# Antibody Fv design against a YdeI/OmpD-associated family protein

The target was a bacterial YdeI/OmpD-associated family protein.

Target sequence: MPGNVKAALAKRELMETFRARPDYQQNDYLKWIALAVGPAAKDKRLQQMLEELETGGLFKGEPWTPPTPVTRATSKP

Starting Fv, numbered sequentially along each chain: VH: EVKLLESGPGLVQPSQTLSLTCTVSGFSLTEYGVSWVRQPPGKGLEWIAAIYPLDLTVYNSALKSRLSINRDTSKSQVFLKMNSLQTEDTAIYFCTRRDESGRPGYWGPGTMVTVSS VL: DIQMTQSPPSLSASLGDKVTITCQASQDISKLLAWYQQKPGKAPRQLIRYSSTLVLGTPSRFSGSGSGRDFSFSISNVASEDIASYYCLQNFFYFTFGAGTKLEIK

Predicted starting complex, target first:
Amino acid sequence: MPGNVKAALAKRELMETFRARPDYQQNDYLKWIALAVGPAAKDKRLQQMLEELETGGLFKGEPWTPPTPVTRATSKP
Amino acid sequence: EVKLLESGPGLVQPSQTLSLTCTVSGFSLTEYGVSWVRQPPGKGLEWIAAIYPLDLTVYNSALKSRLSINRDTSKSQVFLKMNSLQTEDTAIYFCTRRDESGRPGYWGPGTMVTVSS
Amino acid sequence: DIQMTQSPPSLSASLGDKVTITCQASQDISKLLAWYQQKPGKAPRQLIRYSSTLVLGTPSRFSGSGSGRDFSFSISNVASEDIASYYCLQNFFYFTFGAGTKLEIK
């Protein structure tokens, strides 16, 4: 995790919220911010991630729903 | 220094549209979102909508079809509209802003809305 | 949507008692739970964030614990100023308040 992203999450007390997202979202957020061209675009994506973590219902501008836990936690054979 | 103040009509009739305004000071709407939370008399708190920087809007799924949230950042105002009012919409309506934890931490005093014939 | 089941709906306590309120989430929400106090006629006030972290200005007789789905909130040495309703709030997926617990002093 880049140091500026880590610092921003810590300052807004969103690190645990970030870690509670599925692994693919954590990785995609970091990649998405890194791939932005220029400091202004990177900051805009960082700010968007922080707001989406605060709301809980968005991922990179798209609605997402946390996976519903399977109450039959074992469909194991 | 952070302040939020709700204003609204007080008494409205069923089927009408509710219009609420939250006027904020001590922060910019370009930096912080504002949420609306309501509380029917003698009952619990219900989060209903929010508007965040970049005009990101979020609604309670049970109420979404009746709600619209907008803002005017230059006037430091957030507007909530709820159409097709029913008596069950009688509540105190609060606007609120997050604190450093990302949760509602600054609240207005609330405005009472009574939906009655 | 995430359901929050808060209990009990009301409590009656004597001054100096310890009281405990619980919230259970319908799914794992990590530590993304806060506790609010609302005194009659006032806006709610956050007391605890991240399940157990006291907000600045919260008296140390308040405490919280839990992770995942099961959370507790306790007041040790209950005082008359603690007469209020108490709510948990999850912010893992949108916001959901518990139904509330009304604390009264006998």

All structures and binding effects described here were computed, and none was measured.

## Light-chain Y94P

If tested, light-chain Y94P should come out far behind the incumbent, the starting design. In CDR-L3, Y94 had packed against target G57 and shared a backbone hydrogen bond with target T55. Proline removed both the aromatic ring and the backbone NH, and the variant could not be placed reliably on the target.

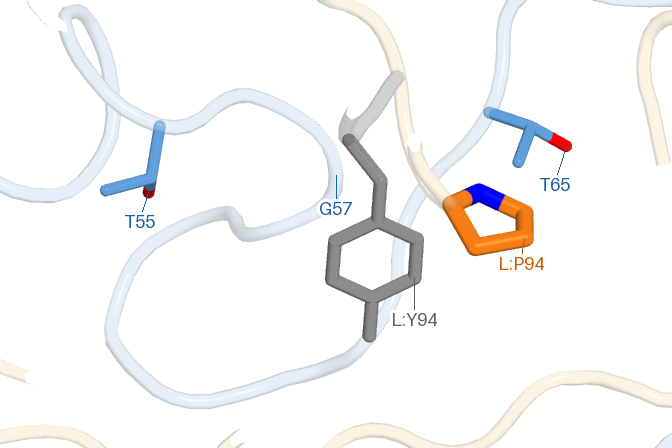
Light-chain Y94P near target T55, G57 and T65, with the old side chain gray, the new one orange and target residues blue. The close-ups each come from a single predicted structure, whose polar contacts are dashed; the description keeps to bonds found in a majority of the models.

## Light-chain Y94D

Next to the incumbent, light-chain Y94D was predicted to bind far worse, again without a dependable binding mode. Aspartate kept the backbone NH, so the shared loss of tyrosine's packing on target G57 was a plausible explanation for both results.

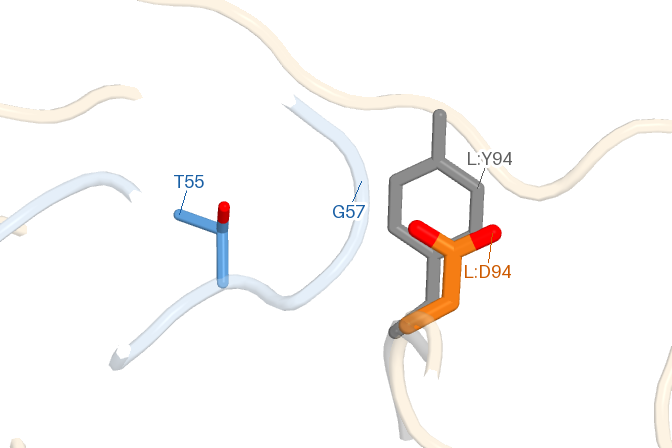
Light-chain Y94D near target T55 and G57.

## Light-chain R49E

Swapping in light-chain R49E left a much weaker predicted binder. This framework arginine had formed a salt bridge with target E13. The variant's position was uncertain, but glutamate would presumably have turned that attraction into repulsion.

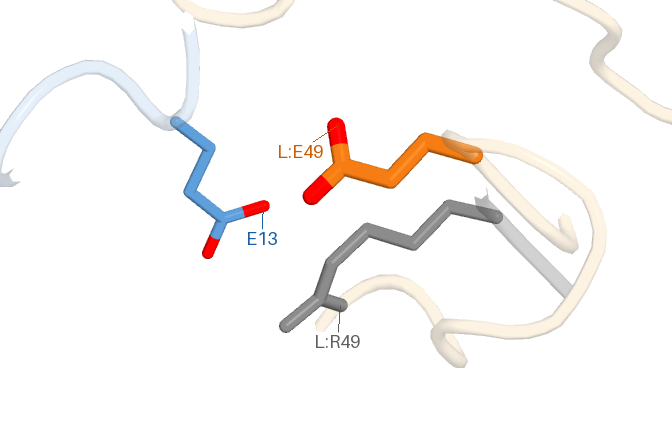
Light-chain R49E near target E13.

## Light-chain L32K

Bearing light-chain L32K, the Fv was expected to bind with about unchanged strength. Lysine preserved this CDR-L1 position's packing on target T17 and added a hydrogen bond to it. Light-chain Y94 gained packing on target T55, while light-chain Q27 lost target P69. The new bond brought no evident benefit, and leucine stayed.

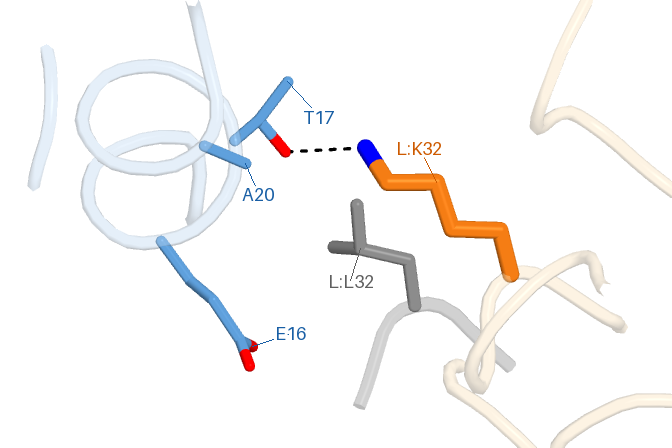
Light-chain L32K near target E16, T17 and A20.

## Light-chain L32M

Judged against the incumbent, light-chain L32M had a looser predicted hold. No trustworthy complex emerged to show what became of the contact with target T17. Since lysine had been tolerated, neither length nor flexibility alone explained the loss.

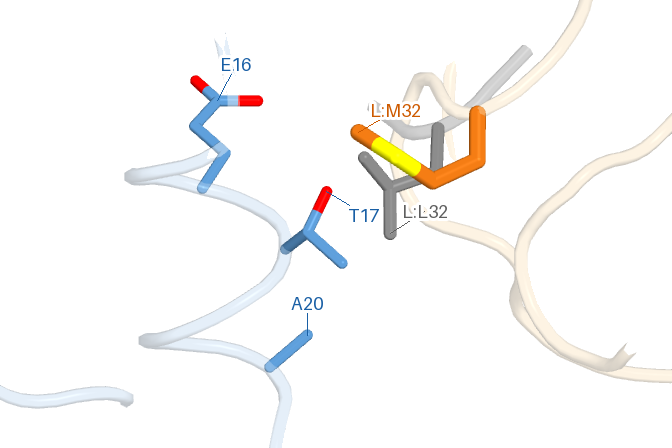
Light-chain L32M near target E16, T17 and A20.

## Heavy-chain P53R

With heavy-chain P53R introduced, computed affinity fell. The CDR-H2 proline had rested against target E51. Arginine could in principle pair with that acid, but the model settled on no convincing arrangement. Proline's compact ring may have mattered for the loop's shape.

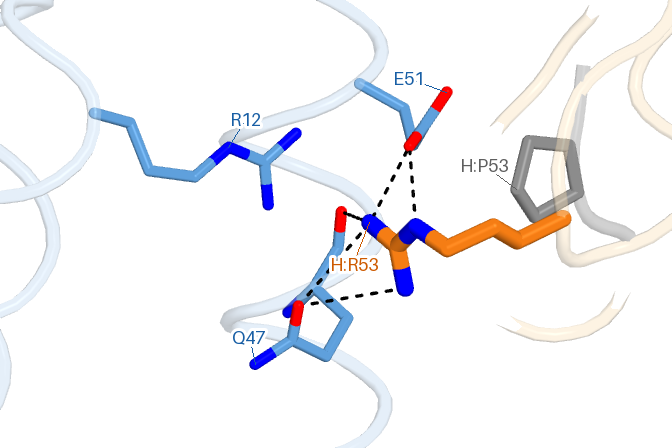
Heavy-chain P53R near target R12, Q47 and E51.

## Heavy-chain R98K

In a test, heavy-chain R98K should fall well short of the incumbent. In CDR-H3, R98 had packed and formed a salt bridge with target E54, despite the nearby positive charge of target R12. Lysine kept the charge but gave no reliable complex, suggesting that arginine's reach and broad guanidinium group mattered.

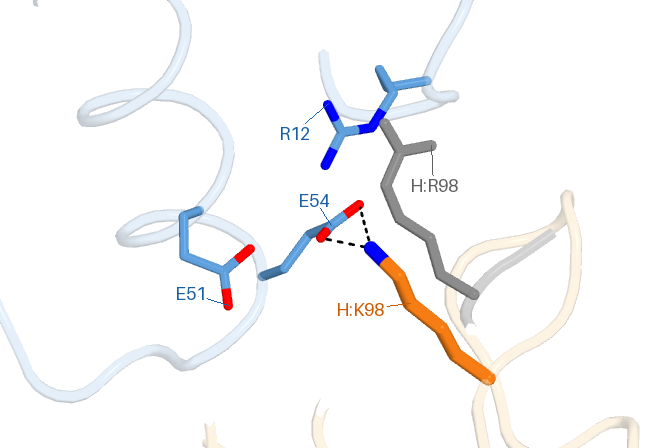
Heavy-chain R98K near target R12, E51 and E54.

## Heavy-chain E100R

Compared with the incumbent, heavy-chain E100R was predicted to bind far better. The CDR-H3 glutamate had only grazed target K11, R12 and E13, whereas arginine packed against E13 and formed a salt bridge with it. Heavy-chain L54 also gained packing on target Q47 and E51, and a backbone hydrogen bond to E51. Replacing a like charge with a complementary one probably drove the gain, and this variant became the incumbent.

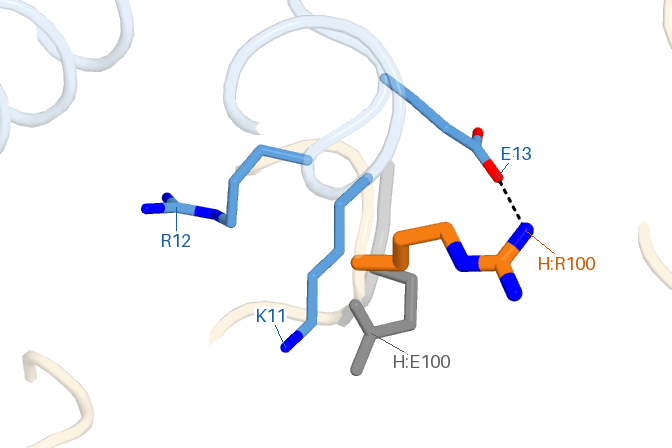
Heavy-chain E100R near target K11, R12 and E13.

## Heavy-chain R100G/S101G

Swapping in heavy-chain R100G/S101G left a binder predicted to be about equally good. Position 100 lost its packing and salt bridge with target E13. G101, replacing a serine that had scarcely met the target, formed a backbone-to-backbone hydrogen bond with target R12. The effects may have cancelled, and the incumbent stayed.

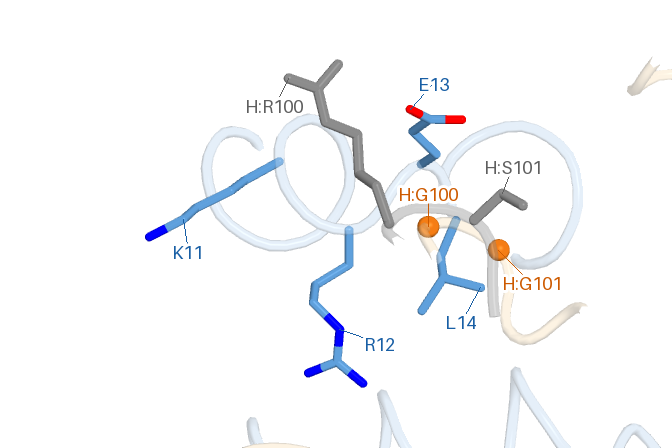
Heavy-chain R100G/S101G near target K11, R12, E13 and L14.

## Heavy-chain R100E/S101N

Bearing heavy-chain R100E/S101N, the Fv was expected to bind much less strongly. Position 100 lost its salt bridge with target E13, and heavy-chain L54 lost its packing on target Q47 and hydrogen bond to target E51. N101 bonded to the backbone of target K11 and packed on E13, with which heavy-chain R103 now paired, but these gains did not compensate. The restored acid was the likely culprit, although asparagine was not tried alone.

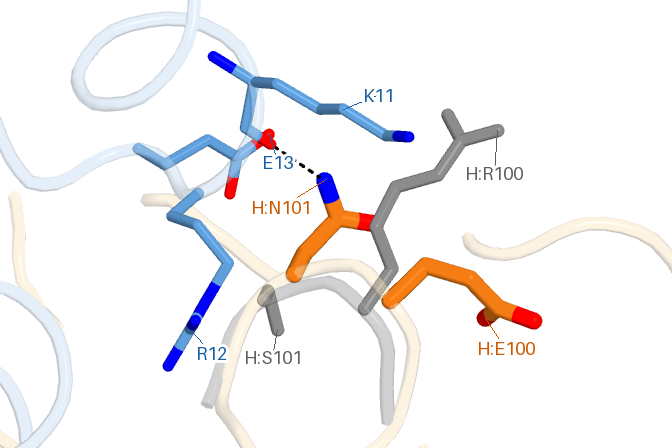
Heavy-chain R100E/S101N near target K11, R12 and E13, with the old binder overlaid on the new pose.

## Light-chain F93M

Against the incumbent, light-chain F93M had a looser modelled grip. The CDR-L3 phenylalanine had spanned target G57, T65 and P66, while methionine reached only T65. Light-chain Y94 also lost its packing on target T55. A flat ring apparently covered this loop surface better than a narrow chain.

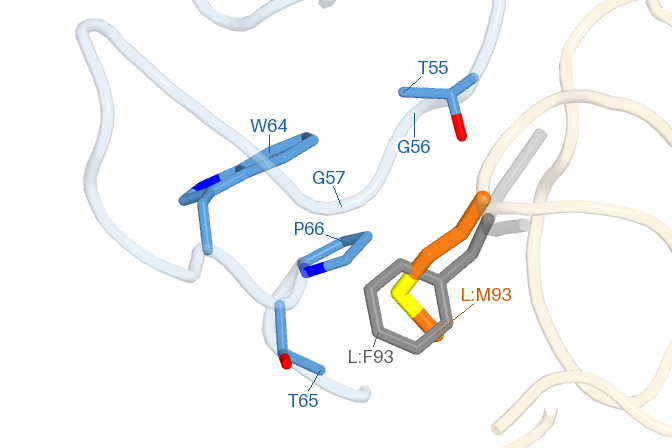
Light-chain F93M near target G57, T65 and P66.

## Heavy-chain R103G

With heavy-chain R103G introduced, computed affinity fell sharply. Neither residue at this CDR-H3 position touched the target consistently, so direct contacts did not explain the drop. Light-chain Y94 lost its packing on target T55 and hydrogen bond to target G57, while heavy-chain P53 and R98 gained packing. An indirect effect on loop shape or charge was possible.

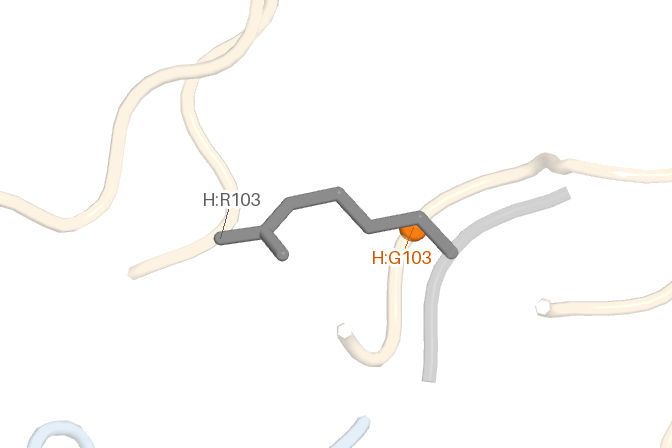
Heavy-chain R103G, with no target residue near enough to draw.

## Heavy-chain S101G

If tested, heavy-chain S101G should come out ahead of the incumbent. Serine's marginal contacts again gave way to a backbone hydrogen bond with target R12, and heavy-chain L56 gained packing on target E51. Glycine probably let the loop approach more closely. Since R100G/S101G had only drawn level, R100 also appeared to contribute. S101G joined E100R in the incumbent.

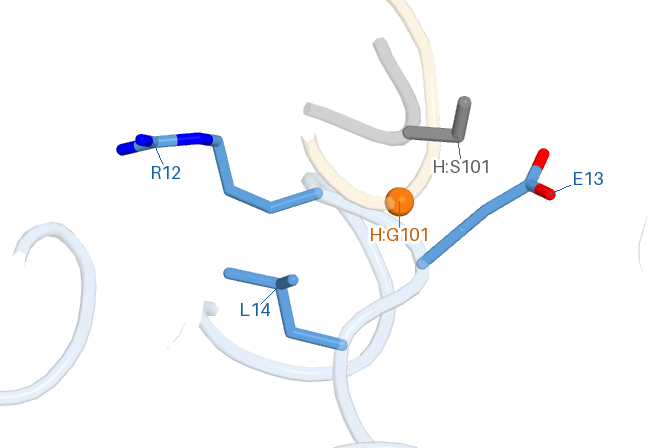
Heavy-chain S101G near target R12, E13 and L14.

## Heavy-chain Y52I

Next to the incumbent, heavy-chain Y52I was predicted to bind far worse. The CDR-H2 tyrosine had lain across helical target residues E51, E54 and T55, and isoleucine retained only E51. Heavy-chain L54 and L56 also lost their contacts with E51. Despite new packing elsewhere, the smaller, branched side chain seemed unable to support this part of the interface.

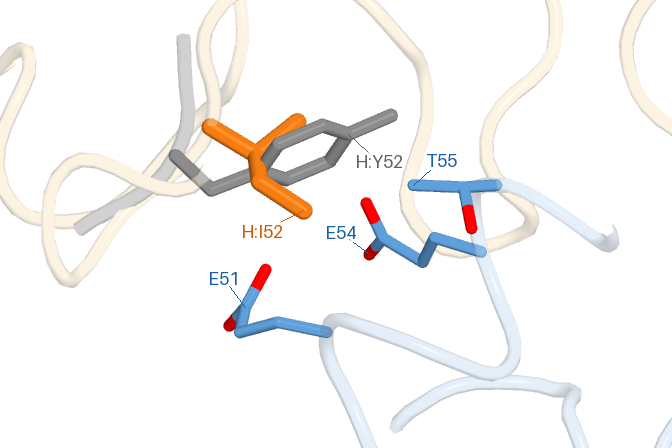
Heavy-chain Y52I near target E51, E54 and T55.

## Light-chain S30P

Swapping in light-chain S30P left predicted binding about the same. In the incumbent, this CDR-L1 serine only brushed target E16 and A20. Proline packed on A20, but this small contact apparently added little, and it was not adopted.

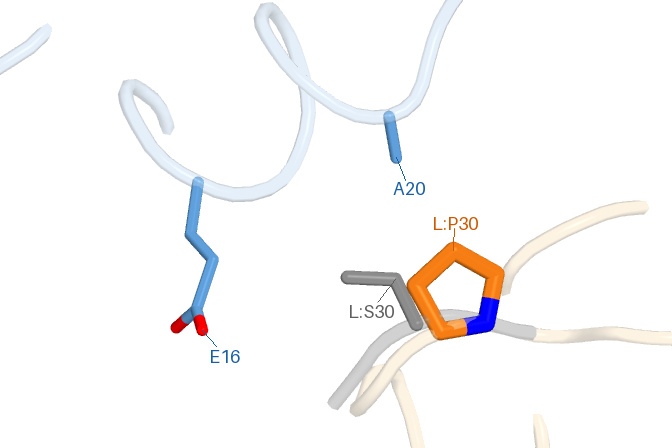
Light-chain S30P near target E16 and A20.

## Heavy-chain G33A/light-chain S30T

Bearing heavy-chain G33A/light-chain S30T, the Fv was expected to bind more strongly. A33 in CDR-H1, like the glycine before it, made no sustained target contact, and T30 merely skimmed target A20. Elsewhere, heavy-chain L54 gained packing on target K44 and light-chain N91 bonded to the backbone of target E54, while heavy-chain L56 and V58 each lost a contact. The pair may have subtly reseated the Fv, but neither mutation could be credited alone. Both entered the incumbent.

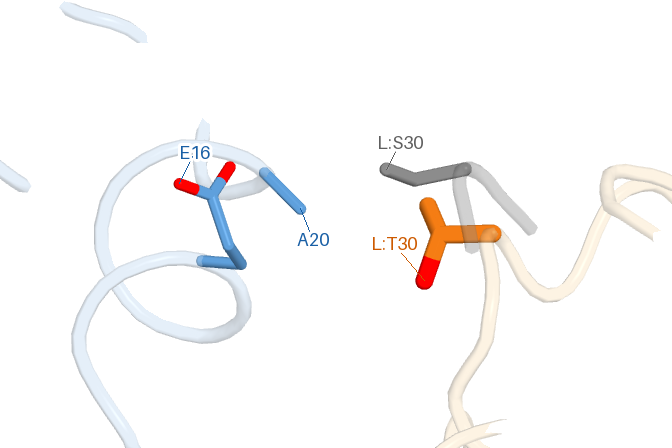
Light-chain S30T near target E16 and A20.

## Heavy-chain R103D/light-chain R49I

Judged against the incumbent, heavy-chain R103D/light-chain R49I had a far looser predicted hold. I49 still packed on target E13 but could not form the salt bridge, and position 103 remained without lasting target contact. Heavy-chain R98 also lost its salt bridge with target E54, though light-chain Y50 and heavy-chain Y52 gained contacts. Both mutated arginines had been sensitive to earlier replacements, so either mutation could have been responsible.

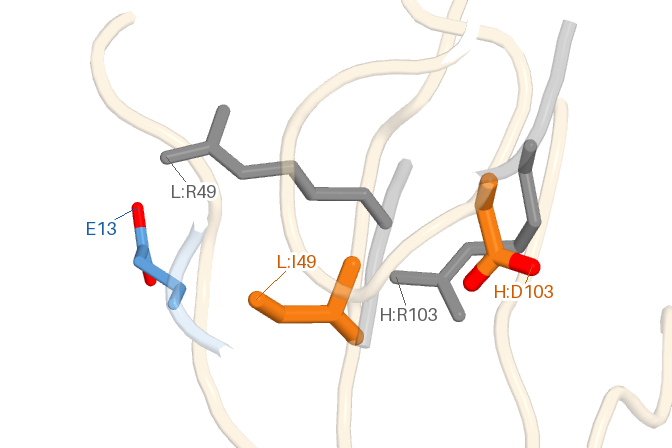
Light-chain R49I/heavy-chain R103D, with target E13 drawn.

## The final design and the target's preferences

The best design carried heavy-chain G33A/E100R/S101G and light-chain S30T. It was predicted to bind far better than the starting Fv, with a confidently modelled interface.

Final Fv: VH: EVKLLESGPGLVQPSQTLSLTCTVSGFSLTEYAVSWVRQPPGKGLEWIAAIYPLDLTVYNSALKSRLSINRDTSKSQVFLKMNSLQTEDTAIYFCTRRDRGGRPGYWGPGTMVTVSS VL: DIQMTQSPPSLSASLGDKVTITCQASQDITKLLAWYQQKPGKAPRQLIRYSSTLVLGTPSRFSGSGSGRDFSFSISNVASEDIASYYCLQNFFYFTFGAGTKLEIK

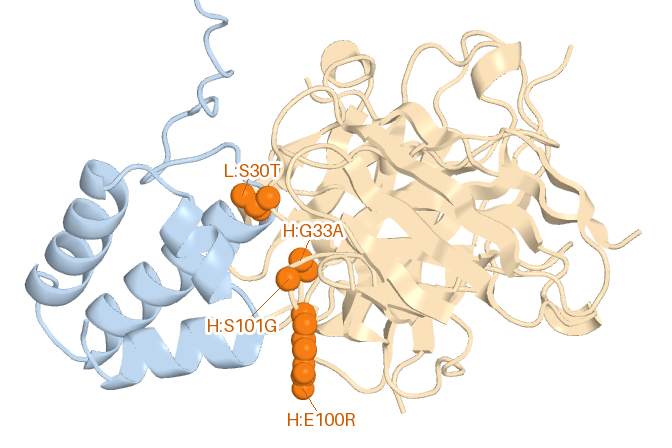
The final complex, with the target pale blue, the binder pale orange and side chains that differ from the start shown as orange spheres.

The predictions favored arginines facing the target's acids: light-chain R49 and heavy-chain R100 at target E13, and heavy-chain R98 at target E54. In the final model, R49 and R98 formed salt bridges, while R100 only packed on E13. Glycine suited heavy-chain 101, whose backbone bonded to target R12.

They also favored aromatic rings, with heavy-chain Y52 on the target helix at E51 and T55, light-chain F93 over target G57, T65 and P66, and light-chain Y94 at target T55 and G57. Heavy-chain P53 and L54 added packing around target E51. Light-chain 32 accepted leucine or lysine but not methionine, and light-chain 30 appeared tolerant, with threonine best kept alongside heavy-chain A33.

The predictions argued against acids facing target E13, lysine at heavy-chain 98, arginine at heavy-chain 53 and non-aromatic replacements for those three rings. They also discouraged removing heavy-chain R103, even though it made no steady contact with the target.